# Changing a nanobody at the surface of a bacterial kinase

The binder covers a patch of short strands and surrounding loops, where aromatic and aliphatic side chains lie among acidic and basic ones. This surface belongs to a serine/threonine protein kinase from Cystobacterineae, and the sequence here may be just one of its domains.

Target sequence: MFVGESAWVVLDANQTSTSPVTLYEGNIESILEEDLGLLEAPARLYGRVWTSGPQAIIRYYSAQPMNGGDQVPICAVARLGLGQLRKRPESKPGTAIVDSPHAGVYIVNEFR

Starting nanobody: EVQLVESGGGLVQAGGSLRLSCVASGINSSISHMAWYRQPPGNERDWVATITRDSSNEADSVKGRFTVSRDNAKNTLYLQMNSLEPEDTATYYCWDLKADIWGQGTLVTVSS

Predicted structure:
Amino acid sequence: MFVGESAWVVLDANQTSTSPVTLYEGNIESILEEDLGLLEAPARLYGRVWTSGPQAIIRYYSAQPMNGGDQVPICAVARLGLGQLRKRPESKPGTAIVDSPHAGVYIVNEFR
Amino acid sequence: EVQLVESGGGLVQAGGSLRLSCVASGINSSISHMAWYRQPPGNERDWVATITRDSSNEADSVKGRFTVSRDNAKNTLYLQMNSLEPEDTATYYCWDLKADIWGQGTLVTVSS
Repeated sequence: MFVGESAWVVLDANQTSTSPVTLYEGNIESILEEDLGLLEAPARLYGRVWTSGPQAIIRYYSAQPMNGGDQVPICAVARLGLGQLRKRPESKPGTAIVDSPHAGVYIVNEFR
Repeated sequence: EVQLVESGGGLVQAGGSLRLSCVASGINSSISHMAWYRQPPGNERDWVATITRDSSNEADSVKGRFTVSRDNAKNTLYLQMNSLEPEDTATYYCWDLKADIWGQGTLVTVSS
């Protein structure tokens, strides 16, 4: 996969039908809504959420290919149109309430 | 450079319909990763709808009334808005995930 490749995801596999969506600090599974390079939708992306800042940060470290093959390592981040994932001000500690259930996932060289 | 130009906005009575267009042009332009947002007067920009290669999703407030679609040959994203309500009054923007850019917006005013 090449740096700069991107795809839409459903942010939380457990909250697919609502807006806004509440993200929790810790592990997350996102679902591809389109292909990310050679990873076909609806492959699962495994990552972690950090909620301590003004935006949610999601970093993805592996993916489960749809074809049932072995998990593949990835280095990717989630972003949305106004930058990273903006938290609503009513978010409780350890959470991030975000407006869209979807975001872009982007392949990167390193986490920032 | 990618450019996005929205059109199709205007004044419409409640219950009416409008179709918005977003034409993408320029080097590396694409409509494969695009969304519609809207900004009501005096408010922040809100997510409206997303289209990916394989699916589309609409915010709960517009689901069933708005439909996002695209014409790849014309590199154009559409938002069909039916059963318009005064609450739909806003400037509507398209956003390109890959380029992370916005159009200039098109104003929709729904009168009661």

All structures here are modelled, so treat every effect on binding as a prediction rather than a measurement. Numbering runs sequentially along each chain and follows no antibody scheme. Each mutant is built on and compared with the current lead, the best design so far, and every change is in the binder.

## S55E and L97I

S55E with L97I is likely a setback. In the lead, CDR2 residue S55 has no steady contact, while L97 in CDR3 rests against target W8, G104 and Y106 and hydrogen-bonds to Y106 through its backbone. The mutant yields no reliable pose. Isoleucine branches closer to the backbone and may fit poorly, but the new charge could also be responsible.

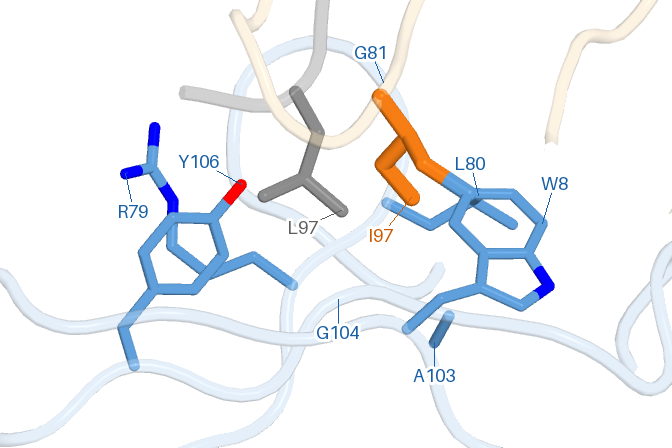
L97I near target W8, G104 and Y106, with the old side chain gray, the new one orange and target residues blue. In every panel, a dashed line is a polar contact in that particular model; the text goes by what most predictions agree on, which may be fewer bonds.

## W95L

The W95L mutant is predicted to associate far less readily than the current lead. In CDR3, W95 lies against target W8, L80 and G81, and with leucine the model cannot place the binder confidently. Leucine is hydrophobic too, but probably lacks the breadth to cover this patch.

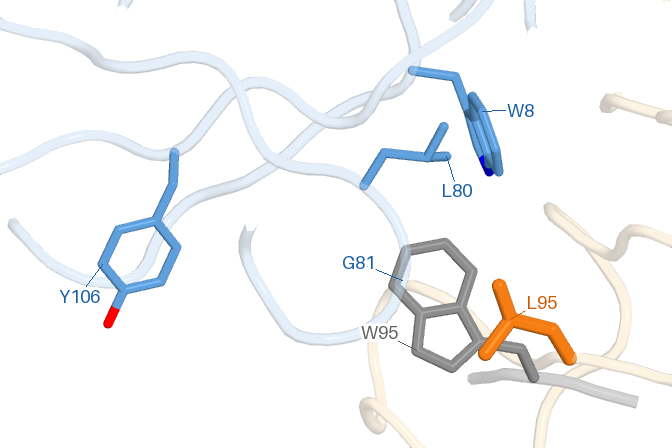
W95L beside target W8, L80 and G81.

## D100N

Adding D100N is expected to make binding much weaker. This CDR3 aspartate only grazes target R79, yet its neutral counterpart leaves no dependable pose. The charge may attract the arginine or steady the loop, though so faint a contact does not explain the loss.

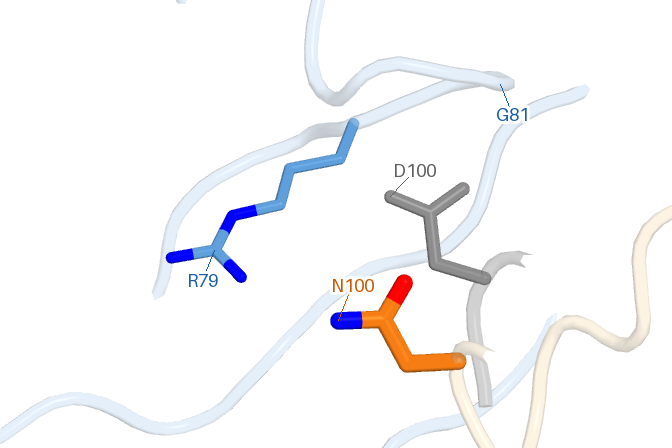
D100N with target R79 and G81.

## L97Q

L97Q is likely a step backward. The leucine's contacts with target W8, G104 and Y106 give way to an uncertain pose. A polar amide is plausibly a poor partner for these aromatic rings.

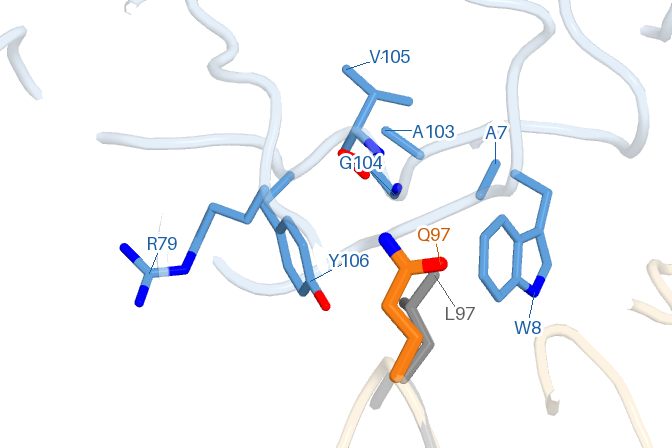
L97Q laid onto the earlier design's pose, near target W8, G104 and Y106.

## H33S

The H33S mutant is predicted to associate far more readily, and it becomes the current lead. In CDR1, histidine leans on target W8 and E34. Serine still touches W8, adds a backbone hydrogen bond to it and also hydrogen-bonds to E34. Elsewhere, binder T52 gains a hydrogen bond to target E33, and binder D60 and L97 reach target P20 and S6, respectively. The smaller side chain may let the whole binder settle closer.

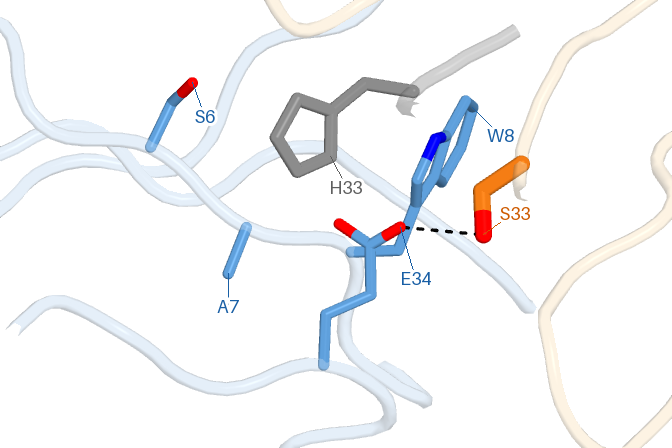
H33S beside target W8 and E34.

## N57L and W95Y

Adding N57L and W95Y is expected to weaken binding greatly. In CDR2, leucine extends the asparagine's contact with target P101 to S17 and H102. Y95 hydrogen-bonds to the backbone of target G81 but gives up the tryptophan's hold on W8 and L80. Binder D46 also comes close to target D99, a like charge. The lost aromatic packing is a plausible cause, though this pair cannot isolate it.

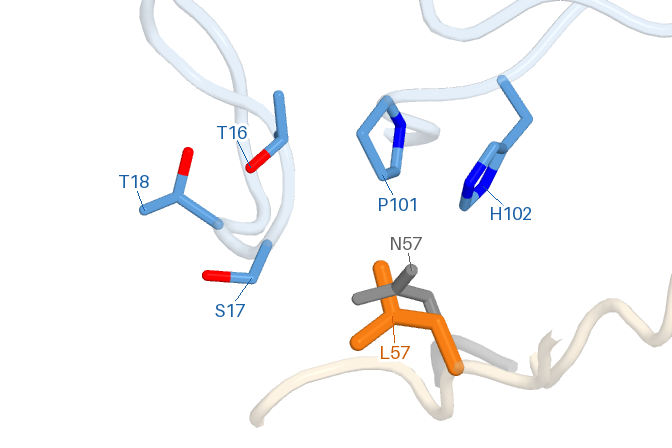
N57L near target S17, P101 and H102.

## S32Y

S32Y is likely an improvement, and it is carried forward. The CDR1 serine merely brushes target E34, whereas Y32 makes a backbone hydrogen bond to target W8. Binder S33 loses its contacts with W8 and E34, and framework Y37 gains packing against target G81. Since the new bond uses the backbone, the tyrosine may help by repositioning the loop.

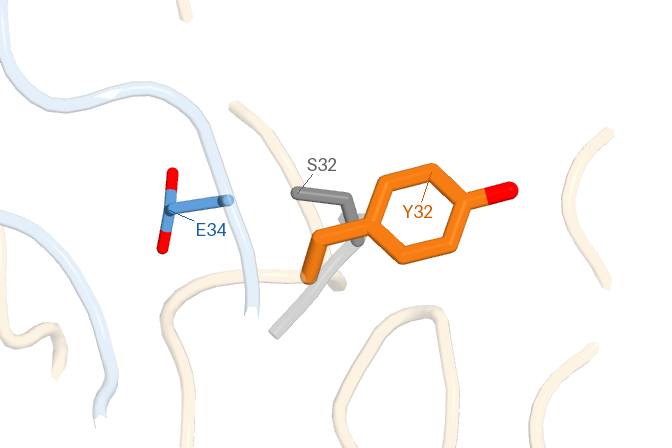
S32Y near target E34.

## M34V and L97W

The mutant with M34V and L97W is predicted to associate less readily than the current lead. In CDR1, valine loses the methionine's faint touch on target W8. W97 keeps the leucine's contacts and adds packing on target Y106, but binder A35 leaves W8 and binder Y37 leaves target G81. A bulkier residue can gain contact locally while costing its neighbours theirs, although either change could be the cause here.

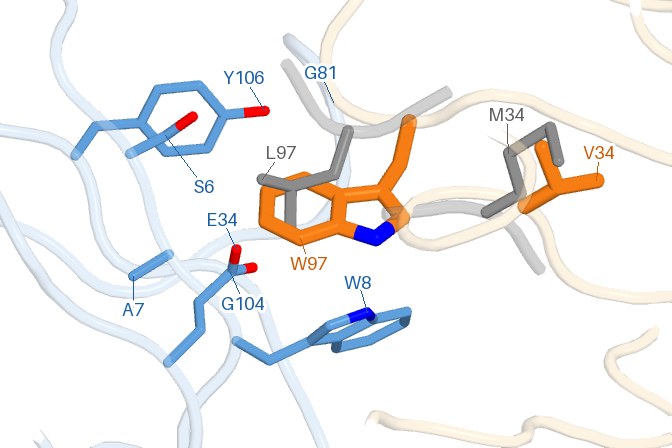
L97W and M34V around target S6, W8, G104 and Y106.

## R53S and D54R

Adding R53S and D54R is expected to make binding tighter, and both join the lead. In CDR2, R53 hardly reaches target E33, while D54 sits near that like charge. Now S53 hydrogen-bonds to target E34 and the backbone of E33, and R54 lies against target E33 and P42. Binder K98 loses its salt bridge to E34. Relieved repulsion and new hydrogen bonds both suit this acidic loop, but their shares cannot be separated.

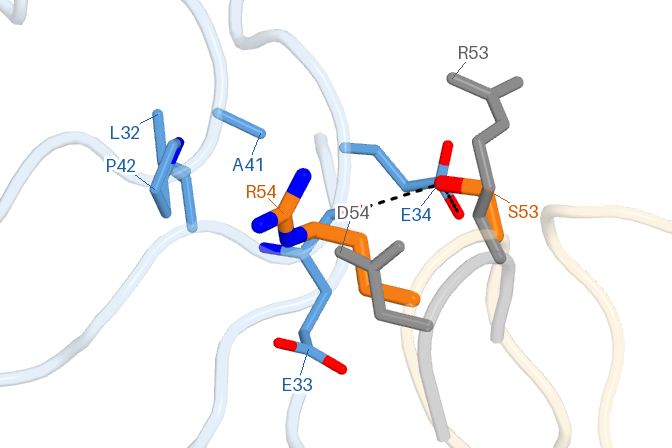
D54R and R53S beside target E33, E34 and P42.

## S56T and W95Y

S56T with W95Y is likely a major setback. The CDR2 threonine loses the serine's marginal contact with target H102, and Y95 touches only target G81, leaving W8 and L80. The pose shifts, breaking the links from binder Y32 to W8 and from binder Y37 to G81. Position 95 gives up more contact, making it the stronger suspect.

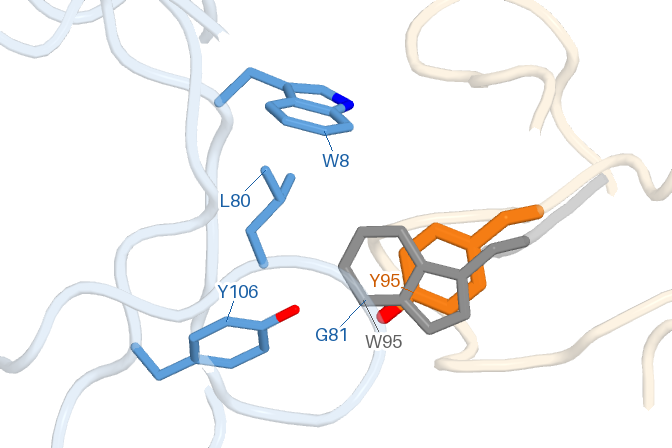
W95Y near target W8, L80 and G81.

## T52S

The T52S mutant is predicted to associate far less readily than the current lead. In CDR2, T52 nestles against target W8, E33 and H102 and hydrogen-bonds to E33. Serine keeps that bond and the W8 contact but loses the other packing. The only chemical difference is a methyl group, which probably fills space between these residues. New hydrogen bonds from binder S33 and N57 do not compensate.

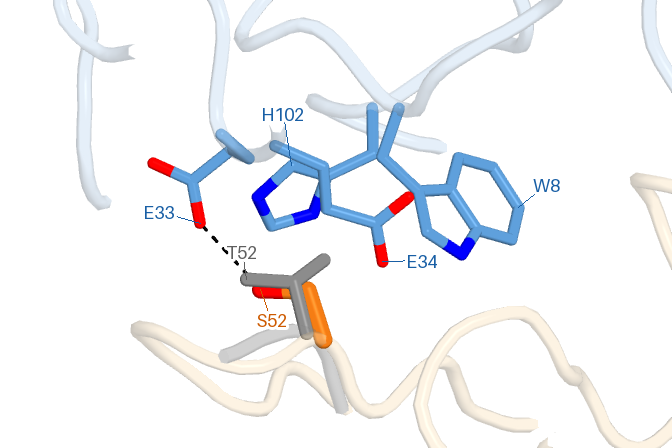
T52S among target W8, E33 and H102.

## N57Y

Adding N57Y is expected to weaken binding. Tyrosine retains the asparagine's packing on target P101 and H102, and also touches and hydrogen-bonds to target E33. Other contacts rearrange: binder W47 and T50 form new ones with H102, while binder T52 leaves it and binder S53 loses a hydrogen bond to target E34. The ring may crowd a well-fitted loop.

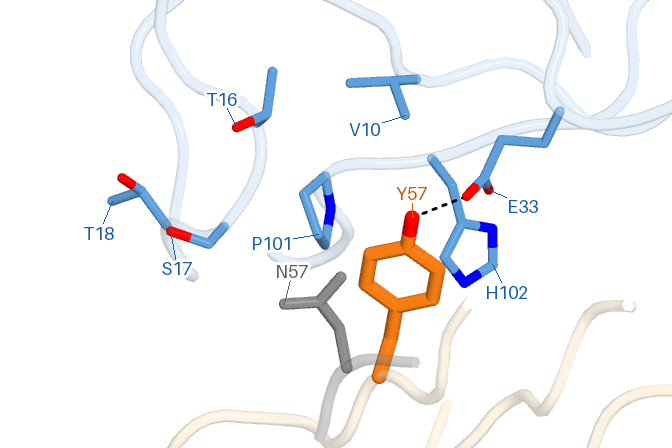
N57Y near target E33, P101 and H102.

## N28G

N28G is likely a wash, so the lead stays. Neither residue at this CDR1 position touches the target steadily. Binder W47 loses contact with target S19, and binder S53 a hydrogen bond to target E34, at no apparent cost.

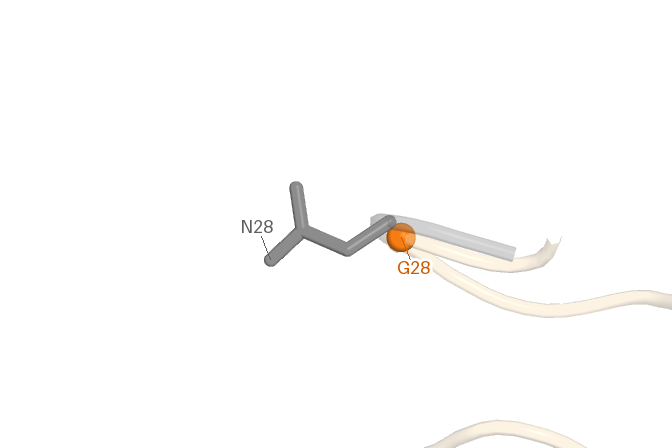
N28G, with no target residue close enough to draw.

## E58Y and W95Y

The mutant with E58Y and W95Y is predicted to associate far less readily than the current lead. At CDR2 position 58, either side chain just skims target S19. Y95 again keeps target G81 but loses W8 and L80. Binder Y37 moves onto L80, and binder S33 replaces Y32 in bonding to W8, apparently without making up the loss.

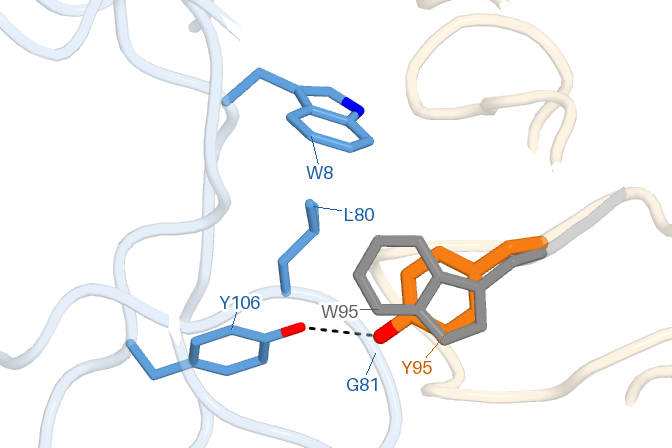
W95Y with target W8, L80, G81 and Y106.

## T52S and S55G

Adding T52S and S55G is expected to make binding much weaker. S52 retains only glancing contact where threonine fitted against target W8, E33 and H102. In this lead, S55 hydrogen-bonds to E33 and H102, and glycine loses both partners. Because T52S alone already fares so poorly, the pair says little about S55G.

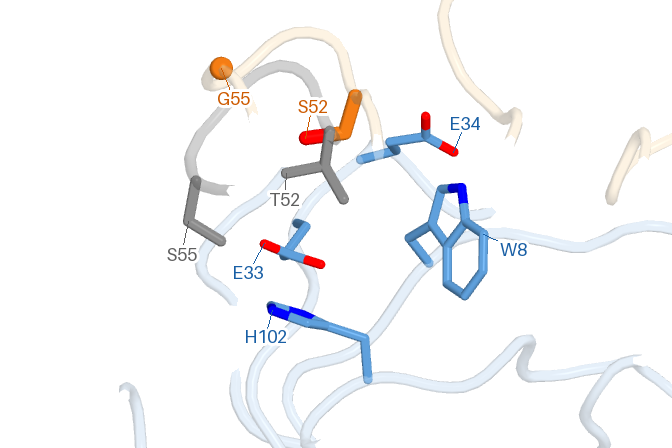
T52S and S55G near target W8, E33 and H102.

## W95Y

W95Y by itself is likely a major setback. Tyrosine meets target G81 but misses W8 and L80, and binder Y37 and T52 lose packing on target G81 and H102, respectively. This change alone could account for the earlier pairs that contain it. Taken with W95L, it suggests that the site needs tryptophan's broad double ring.

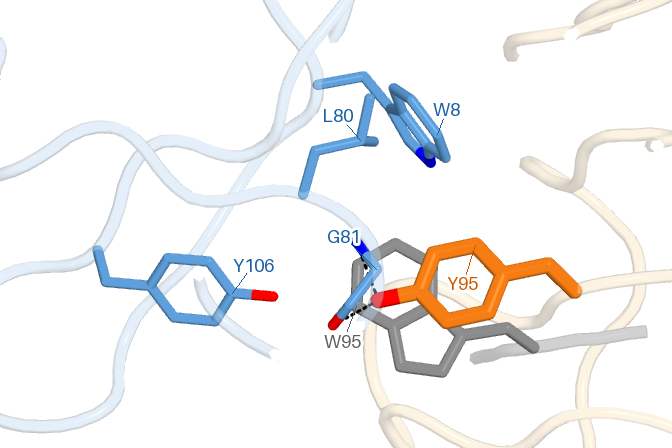
W95Y alone, beside target W8, L80 and G81.

## S55G

The S55G mutant is predicted to associate far less readily than the current lead. Removing the serine side chain ends its hydrogen bonds to target E33 and H102, and binder Y32 and Y37 lose their links to target W8 and G81. Glycine may also loosen CDR2. A position with no steady contact at the start can thus matter once the interface around it has changed.

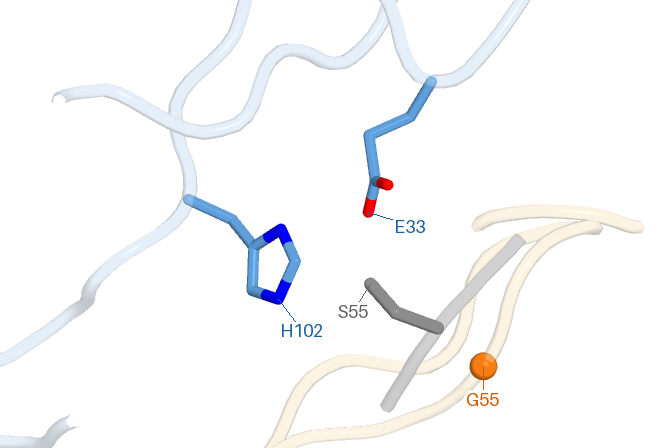
S55G near target E33 and H102.

## S29A

Adding S29A is expected to leave binding about the same, and it is not kept. Neither serine nor alanine at this CDR1 position holds a steady contact, which fits the tolerance. Binder S53 and L97 each loosen their contact with the target without evident penalty.

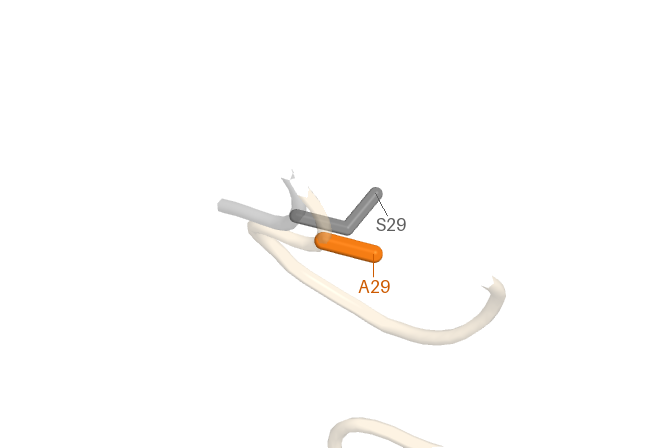
S29A, with no target residue within drawing range.

## The best design and what this target wants

The best design carries S32Y, H33S, R53S and D54R. It has a confidently modelled interface and is predicted to bind far better than the starting nanobody.

Final sequence: EVQLVESGGGLVQAGGSLRLSCVASGINSSIYSMAWYRQPPGNERDWVATITSRSSNEADSVKGRFTVSRDNAKNTLYLQMNSLEPEDTATYYCWDLKADIWGQGTLVTVSS

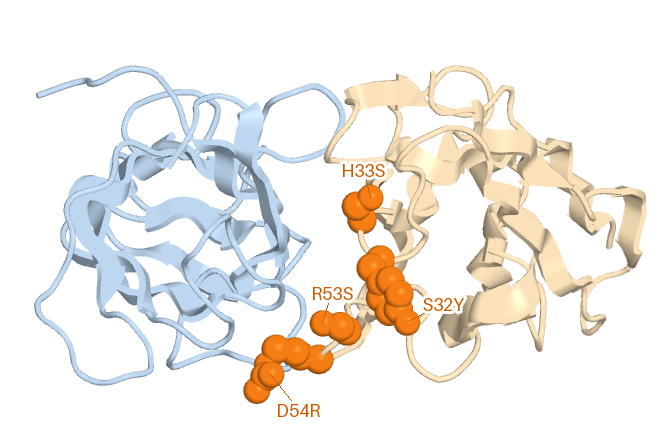
The final complex, with the target pale blue, the binder pale orange and side chains that differ from the start as orange spheres.

The predictions favor a binder that closes around target W8. They prefer tryptophan at binder position 95, spanning target W8, L80 and G81, and leucine at 97, against target W8 and Y106. In CDR1, they favor a small serine at 33 and tyrosine at 32, whose backbone bonds to W8.

At target E33, E34 and H102, the models favor compact hydroxyl-bearing side chains: threonine at binder position 52, with its methyl group, and serine at 55. Serine at 53 and arginine at 54 are favored as a pair. Asparagine at 57 and aspartate at 100 are worth keeping, although the reason for the latter is unclear. The framework contributes too, with binder Y37 and W102 on target G81, binder W47 on the loop around target S100, and binder E44, D46 and D60 forming salt bridges with target R86 or R88. These framework positions remain untested.

The predictions argue against shrinking binder W95, trimming T52 or S55, putting glutamine at 97 or tyrosine at 57, and probably against placing an acid next to target E33. Binder positions 28 and 29 tolerate the changes tried. Throughout, a new local contact is a poor guide unless the rest of the interface also holds.